Researcher: The target is a transcriptional regulator from Candidatus Beckwithbacteria, or possibly one domain of it. The site is mostly helical, and the binder is a nanobody.

Target sequence: MIYSQYLKERFKDPRFEKLILEHPERYQVAIAIIKTRFRKGWSQRYLAKKAKTTQAVISRVENMNVDSTVRLIRKIAVALGKRLEISFVFPA

Starting nanobody: EVQLVESGGGVVQPGGSLRLSCVASRISISLLGMAWYRQTPGNQRDWLATISIRGSTNYADSVKGRFTVSRDNAKNTVYLQMNSLRPEDTALYYCRDQILEYWGQGTLVTVSS

A model of the two together, with the target as the first chain:
């Protein structure tokens, strides 16, 4: 299953849509993690092992159920072979 | 299946304007960030503009001030208004959703005297 099919199933849940609109920054983090994890063929449990955390933590981040610390997001990014970069942009 | 369809390309003289449209099907663009890219033969696709799910916009330096991205959620359509067109703007123009990463088929813009 490719990640776009996974996300289309998640979009069927109106609670997921609400979280996207209320927490666009959580959504950006979740998408980056899901996309990269799927490209590697990794489960949430395997990513949790690589990031030295739990599957429950990965699940909460991917479901946008928590404001994650920068430290946690960086640990996950490094486990995925990525570098975390954060910028502040002018408002629309 | 999710589809993105661009339209509005054509031939225009330097200094002219065009408005491109990208209509999405089977998913609401309000859940997606949308972006415009262009490609010349033999080159990679270049990013031009992004509109976020909250409506904030960002532009490549090469088009800032000349191109404007906007959207109409009711029509499930994103637009690229292109003003002050130059010969170097000649390219195949694509829209892309930033979440599912689908591409449209592209619409050709030719700027020539």
């Amino acid at each position: 299953m490719i990640y776009s099919q996974y996300l289309k199933e998640r979009f069927k849940d109106p609670r997921f849509e609400k979280l996207i609109l209320e927490h666009p920054e959580r959504y950006q983090v979740a998408i980056a993690i899901i996309k990269t994890r799927f490209r590697k063929g990794w489960s949430q449990r395997y990513l949790a092992k690589k990031a030295k955390t739990t599957q429950a933590v990965i699940s909460r981040v991917e479901n946008m159920n928590v404001d994650s610390t920068v430290r946690l997001i960086r640990k996950i990014a490094v486990a995925l072979g990525k570098r975390l970069e954060i910028s502040f942009v002018f408002p629309a | 299946e999710v589809q993105l369809v661009e339209s509005g390309g054509g031939v225009v003289q330097p200094g002219g304007s065009l408005r491109l449209s990208c209509v999405a099907s089977r998913i609401s663009i309000s859940l997606l960030g949308m972006a415009w890219y262009r490609q010349t033969p033999g080159n990679q696709r270049d990013w031009l503009a992004t509109i976020s799910i909250r409506g904030s916009t960002n532009y490549a330096d090469s088009v800032k001030g000349r191109f404007t991205v906007s959207r109409d959620n009711a029509k499930n359509t994103v637009y690229l208004q292109m003003n002050s067109l130059r010969p170097e703007d000649t390219a195949l123009y694509y829209c892309r959703d930033q979440i599912l990463e689908y591409w449209g088929q592209g619409t050709l813009v030719t700027v020539s005297s």

How do they meet?

Modeller: Every structure and outcome here is a computed prediction, plausible but not verified by experiment. Numbering runs sequentially along each chain, without an antibody scheme.

In the nanobody's CDR3 loop, I99 touches target F11 and I31 and makes a backbone hydrogen bond to target Y3. L100 lies against target L7, K8 and F11. E101 touches target Y3 and forms salt bridges with target K35 and R39, while Y102 and framework residue E1 engage target K8. In CDR1, I27 meets target F11, and L31 touches target E17 and makes a backbone hydrogen bond to target Y27. That tyrosine also supports I53 of CDR2.

Researcher: Taking that nanobody as the parent sequence, what does L100R in CDR3 do?

Modeller: The mutant ranks lower. Leucine rests against target L7, K8 and F11, whereas with arginine the nanobody cannot be placed reliably. A positive charge probably suits neither the nonpolar surface nor the nearby lysine.

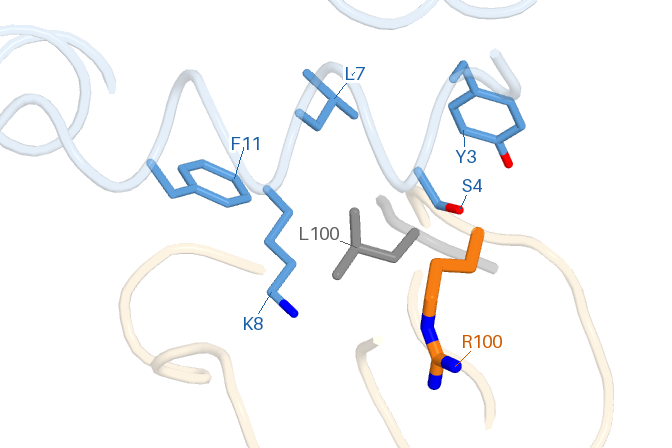
L100R beside target L7, K8 and F11, with the old side chain gray, the new one orange and target residues blue. Each close-up shows one of several predicted models, with close polar atoms joined by dashes; the discussion ignores those that don't recur across predictions.

Researcher: And L100T, at the same position?

Modeller: It also ranks lower, with no dependable binding geometry, so L100 stays. Threonine is uncharged but short and polar, which suggests that the patch around target L7 and F11 needs leucine's reach and hydrophobicity.

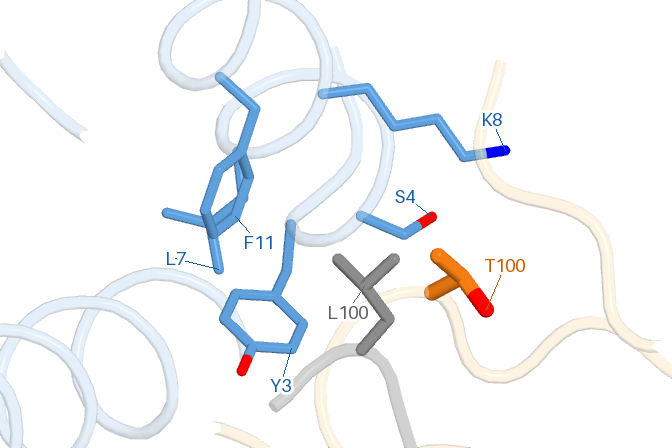
L100T with target S4, L7, K8 and F11.

Researcher: What about I99V, next door?

Modeller: This one ranks higher and becomes the parent sequence. Valine, a carbon smaller, keeps the backbone bond to target Y3 and the contact with F11, but no longer reaches target I31. Binder E101 also loses touch with target Y3. Those losses do not explain the gain.

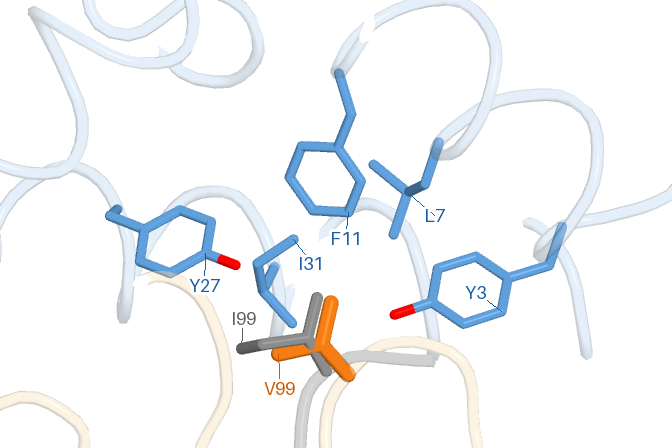
I99V among target Y3, F11, Y27 and I31.

Researcher: How does S30P/V99I fare, with proline in CDR1 and isoleucine back in CDR3?

Modeller: The pair ranks lower and is dropped. In the parent sequence, S30 only grazes target L21, while V99 engages target Y3 and F11. The mutant's placement is uncertain. Proline may bend CDR1 unfavorably, but its effect cannot be separated from the reversal at 99.

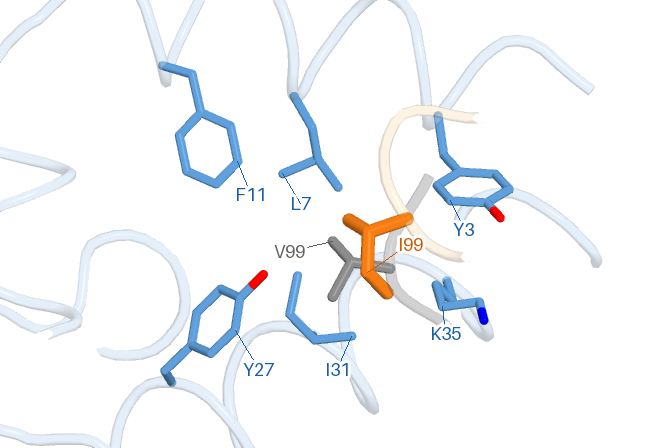
The V99I mutation with target Y3, F11, I31 and K35.

Researcher: What happens with I53P in CDR2?

Modeller: It ranks far lower, so I53 stays. Isoleucine lies against target P24 and Y27, and no convincing complex emerges with proline. Proline offers less nonpolar reach and constrains the backbone, and either could matter.

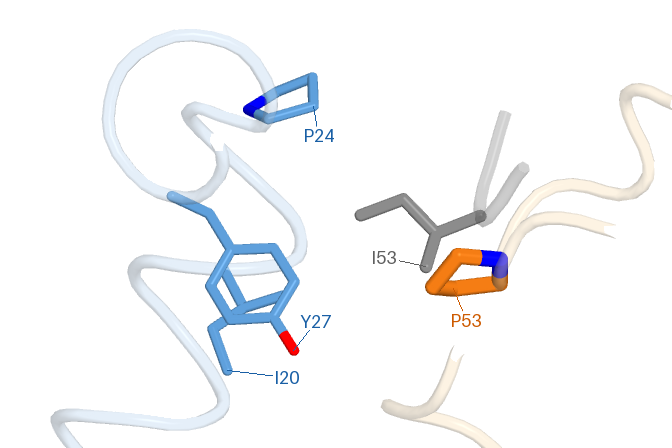
I53P near target I20, P24 and Y27.

Researcher: Back in CDR1, what about S30R?

Modeller: That ranks higher and is carried forward. Like serine, arginine only brushes target L21, although binder V99 now reaches target I31. A positive charge might suit the neighborhood of target E17, but this mutant shows no salt bridge there.

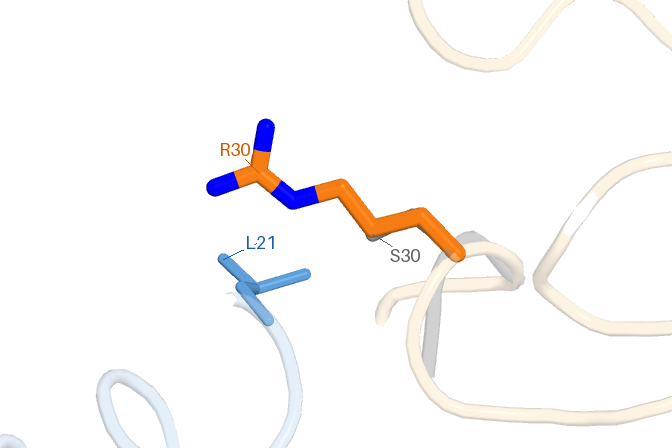
S30R beside target L21.

Researcher: With R30 in place, what does V99I do alone?

Modeller: It ranks about the same, and valine stays. Isoleucine keeps the backbone bond to target Y3 and the contact with target I31, but trades target F11 for Y27. Binder L32 picks up F11. Valine's earlier advantage seems to depend on the surrounding sequence.

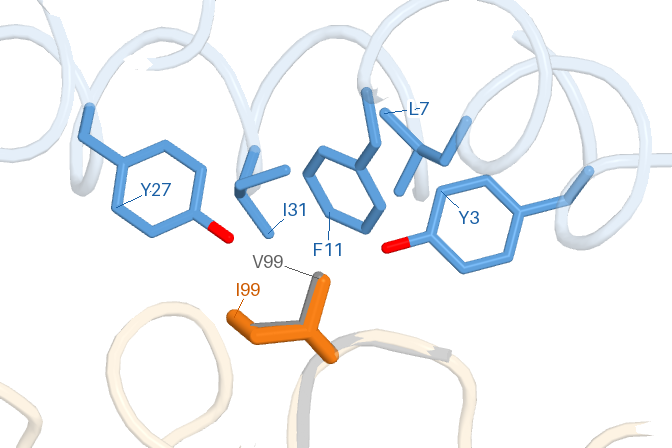
V99I among target Y3, F11, Y27 and I31.

Researcher: And L31I/Q98E, changing CDR1 and CDR3 together?

Modeller: The mutant ranks higher, and both mutations join the parent sequence. Binder residue 31 still touches target F11, E17 and I20 and keeps its backbone bond to Y27. Binder residue 98 keeps a backbone bond to target K35. Isoleucine's branching may fit better, or glutamate may complement the positive K35 and R39, but neither mutation can be credited alone.

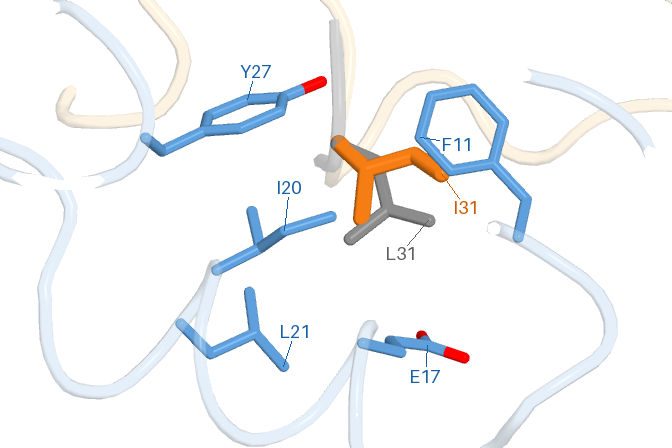
The L31I mutation with target F11, E17, I20 and Y27.

Researcher: What does I27M do in CDR1?

Modeller: Methionine ranks lower and is not kept. Either side chain meets target F11, but in the mutant binder I31 loses contact with target E17. The stiffer, branched isoleucine may hold the loop in a more suitable shape.

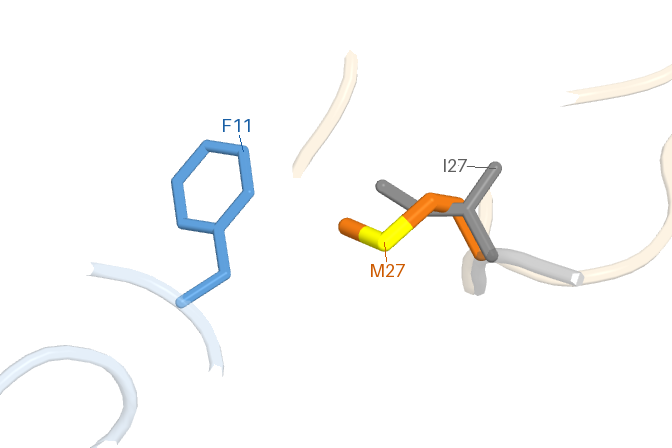
I27M beside target F11.

Researcher: How about V99A in CDR3?

Modeller: It ranks lower, so valine remains. Alanine preserves the backbone bond to target Y3 and the contact with F11, which binder L32 now touches too. The contacts offer no clear cause, though a lone methyl group probably buries less nonpolar surface.

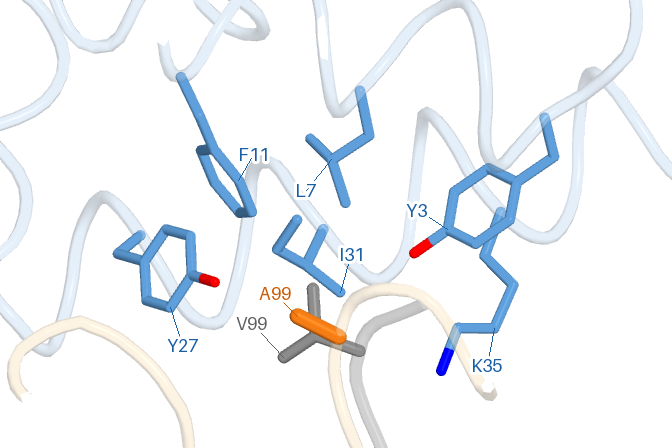
V99A among target Y3, L7, F11 and I31.

Researcher: And I31M in the nanobody's CDR1?

Modeller: The ranking is essentially unchanged, and isoleucine stays. Methionine makes the same contacts with target F11, E17, I20 and Y27. Elsewhere, binder L32 replaces V99 against target F11, and binder Y102 replaces L100 against target S4. These exchanges may cancel out.

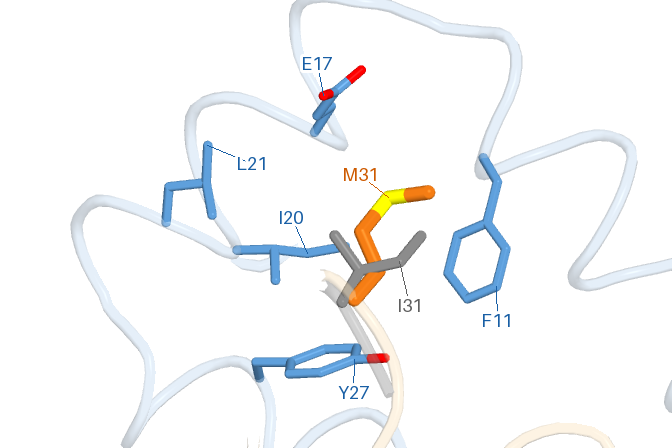
I31M with target F11, E17, I20 and Y27.

Researcher: What about G33P, further along that loop?

Modeller: Proline ranks higher, giving a new parent sequence. Neither residue makes lasting contact with the target, so the effect is presumably indirect. Glycine allows many backbone shapes and proline few, so the mutation may steady CDR1 in a useful conformation.

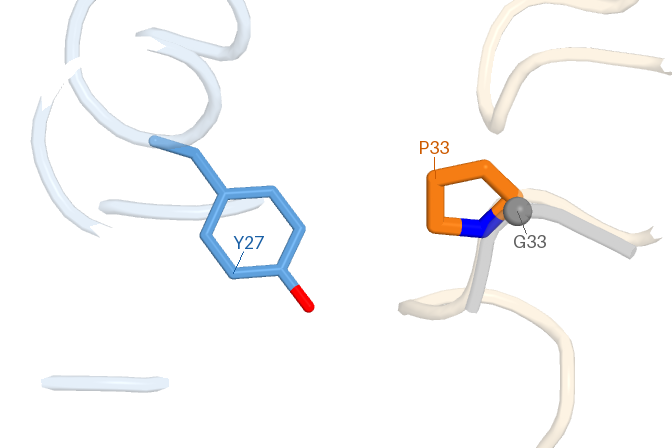
G33P shown with target Y27.

Researcher: How does I53G in CDR2 compare?

Modeller: It ranks far lower and is set aside. Glycine removes the side chain that covers target P24 and Y27, and the nanobody has no trustworthy placement. Since rigid proline and flexible glycine both fare badly, lost hydrophobic packing is the likeliest shared cause.

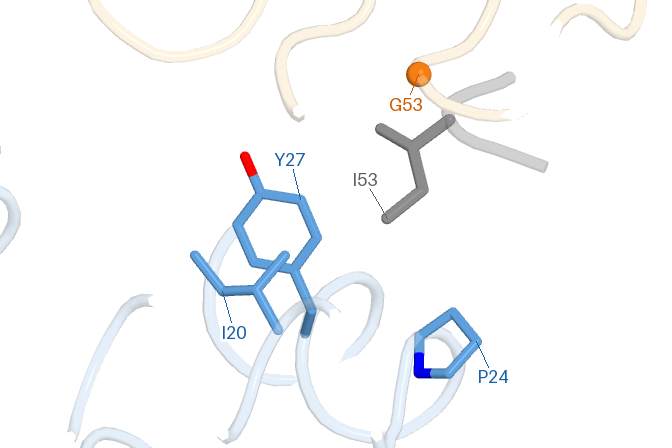
I53G near target I20, P24 and Y27.

Researcher: What does R30H do in CDR1?

Modeller: It ranks about level with the parent sequence, which keeps R30. By now, that arginine forms a salt bridge with target E17. Histidine makes a hydrogen bond there instead and leans on target L21. Binder I31 loses target E17, while binder L32 gains target F11. The new contacts may make up for the lost charge pairing.

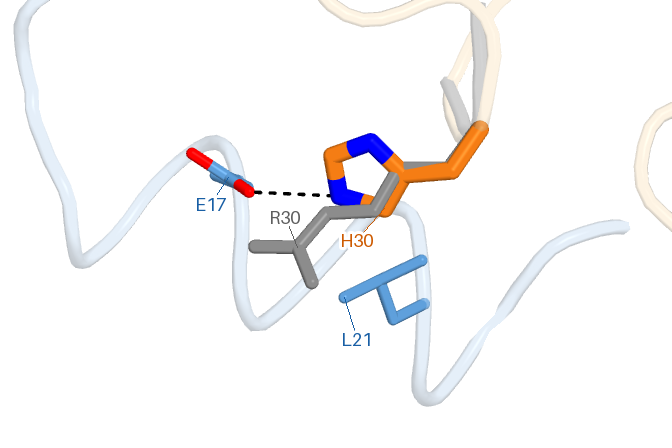
R30H beside target E17 and L21.

Researcher: And I31V/E101S, in CDR1 and CDR3?

Modeller: Together they rank far lower, and neither is kept. Valine retains isoleucine's contacts, and binder L32 gains target F11. Serine, however, gives up glutamate's salt bridges to target K35 and R39 and scarcely reaches Y3. Binder V99 also loses its backbone bond to that tyrosine. This points toward E101S, although the pair does not isolate it.

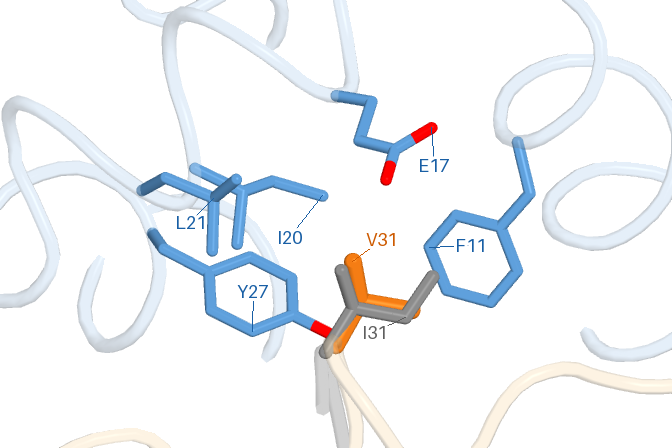
The I31V mutation with target F11, E17, I20 and Y27.

Researcher: What about N58K in CDR2?

Modeller: The ranking hardly moves, so N58 stays. Neither asparagine nor lysine consistently touches the target, which probably explains why the added charge is tolerated.

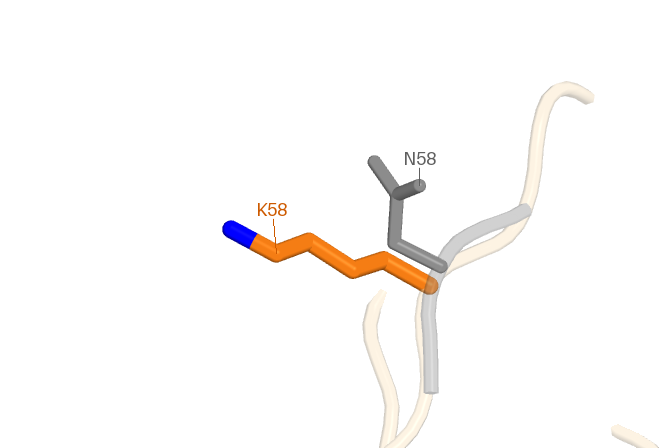
N58K, with no target residue close enough to be drawn.

Researcher: How does R30E/V99Y fare, across CDR1 and CDR3?

Modeller: This mutant ranks far lower and is discarded. Its binding geometry is unresolved, so any explanation rests on the parent sequence. Glutamate would replace arginine's attraction to target E17 with repulsion. Tyrosine may be too bulky for valine's place among target Y3, F11 and I31. Either or both could be responsible.

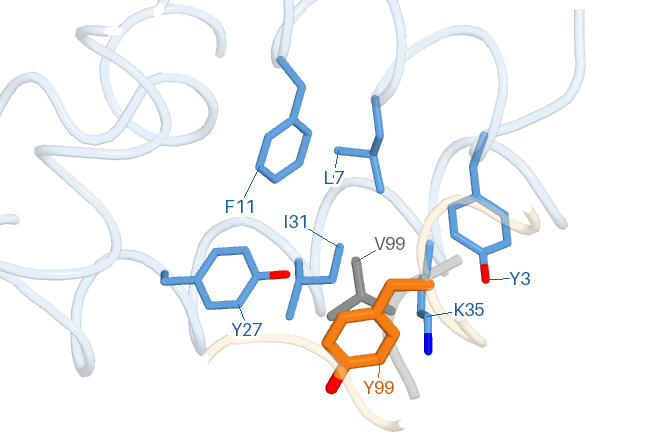
The V99Y mutation among target Y3, F11, Y27 and I31.

Researcher: What does E101W do in CDR3?

Modeller: Tryptophan ranks lower, so glutamate remains. The ring still lies against target K35, but the salt bridges to K35 and R39 disappear. Packing alone apparently cannot replace a negative charge at this basic patch.

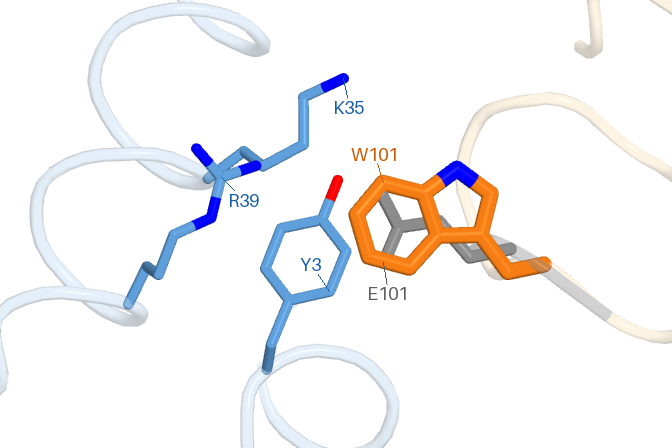
E101W with target Y3, K35 and R39.

Researcher: And I31R in the nanobody's CDR1?

Modeller: It ranks lower and is not adopted. Arginine keeps the contacts with target F11 and I20 and the backbone bond to Y27, and even forms a salt bridge with E17. Meanwhile, binder L32 takes over target F11 from V99. The cost of placing a charge against nonpolar residues may outweigh the new salt bridge.

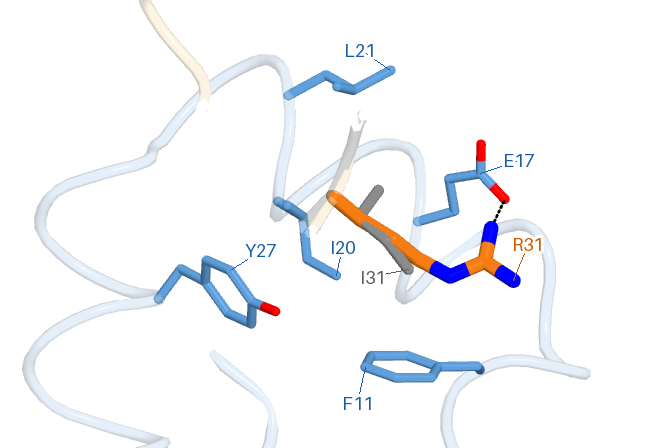
I31R with target F11, E17, I20 and Y27.

Researcher: Which design ranks highest overall?

Modeller: The one carrying S30R/L31I/G33P/Q98E/I99V. It ranks far higher than the starting nanobody, and its interface is predicted with confidence.

Its sequence is: EVQLVESGGGVVQPGGSLRLSCVASRISIRILPMAWYRQTPGNQRDWLATISIRGSTNYADSVKGRFTVSRDNAKNTVYLQMNSLRPEDTALYYCRDEVLEYWGQGTLVTVSS

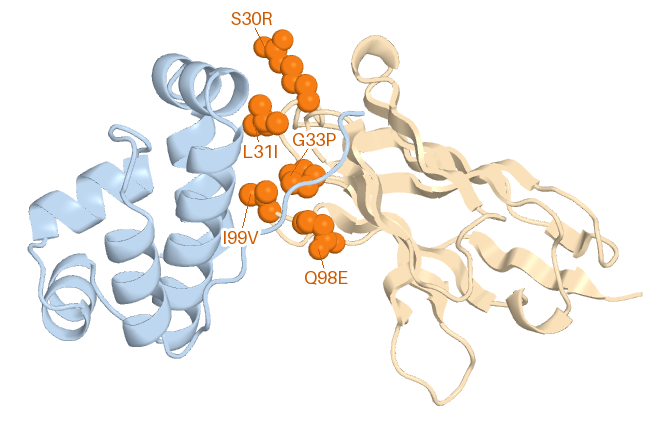
The whole final complex, with the target pale blue, the binder pale orange and side chains that differ from the start as orange spheres.

Researcher: So what does this target want from a binder?

Modeller: The predictions favor a hydrophobic center flanked by complementary charges. Binder I27, I31, V99 and L100 gather around target F11, while binder I53 covers target P24 and Y27. Medium-sized nonpolar side chains suit these positions, with isoleucine a possible alternative at 99 and methionine tolerated at 31 but disfavored at 27. Backbone hydrogen bonds link binder positions 31, 98 and 99 to target Y27, K35 and Y3, respectively.

Around that center, they favor glutamate at binder 101, facing target K35 and R39, and arginine or histidine at binder 30, facing target E17. Glutamate at 98 fits the pattern, though its support comes only alongside L31I. Proline is favored at 33, perhaps for loop shape.

The predictions argue against proline or glycine at 53, polar or positive side chains at 100, alanine at 99, arginine at 31, and losing the negative charge at 101. Proline or glutamate at 30 and tyrosine at 99 are also suspect, though each appears only in a double mutant.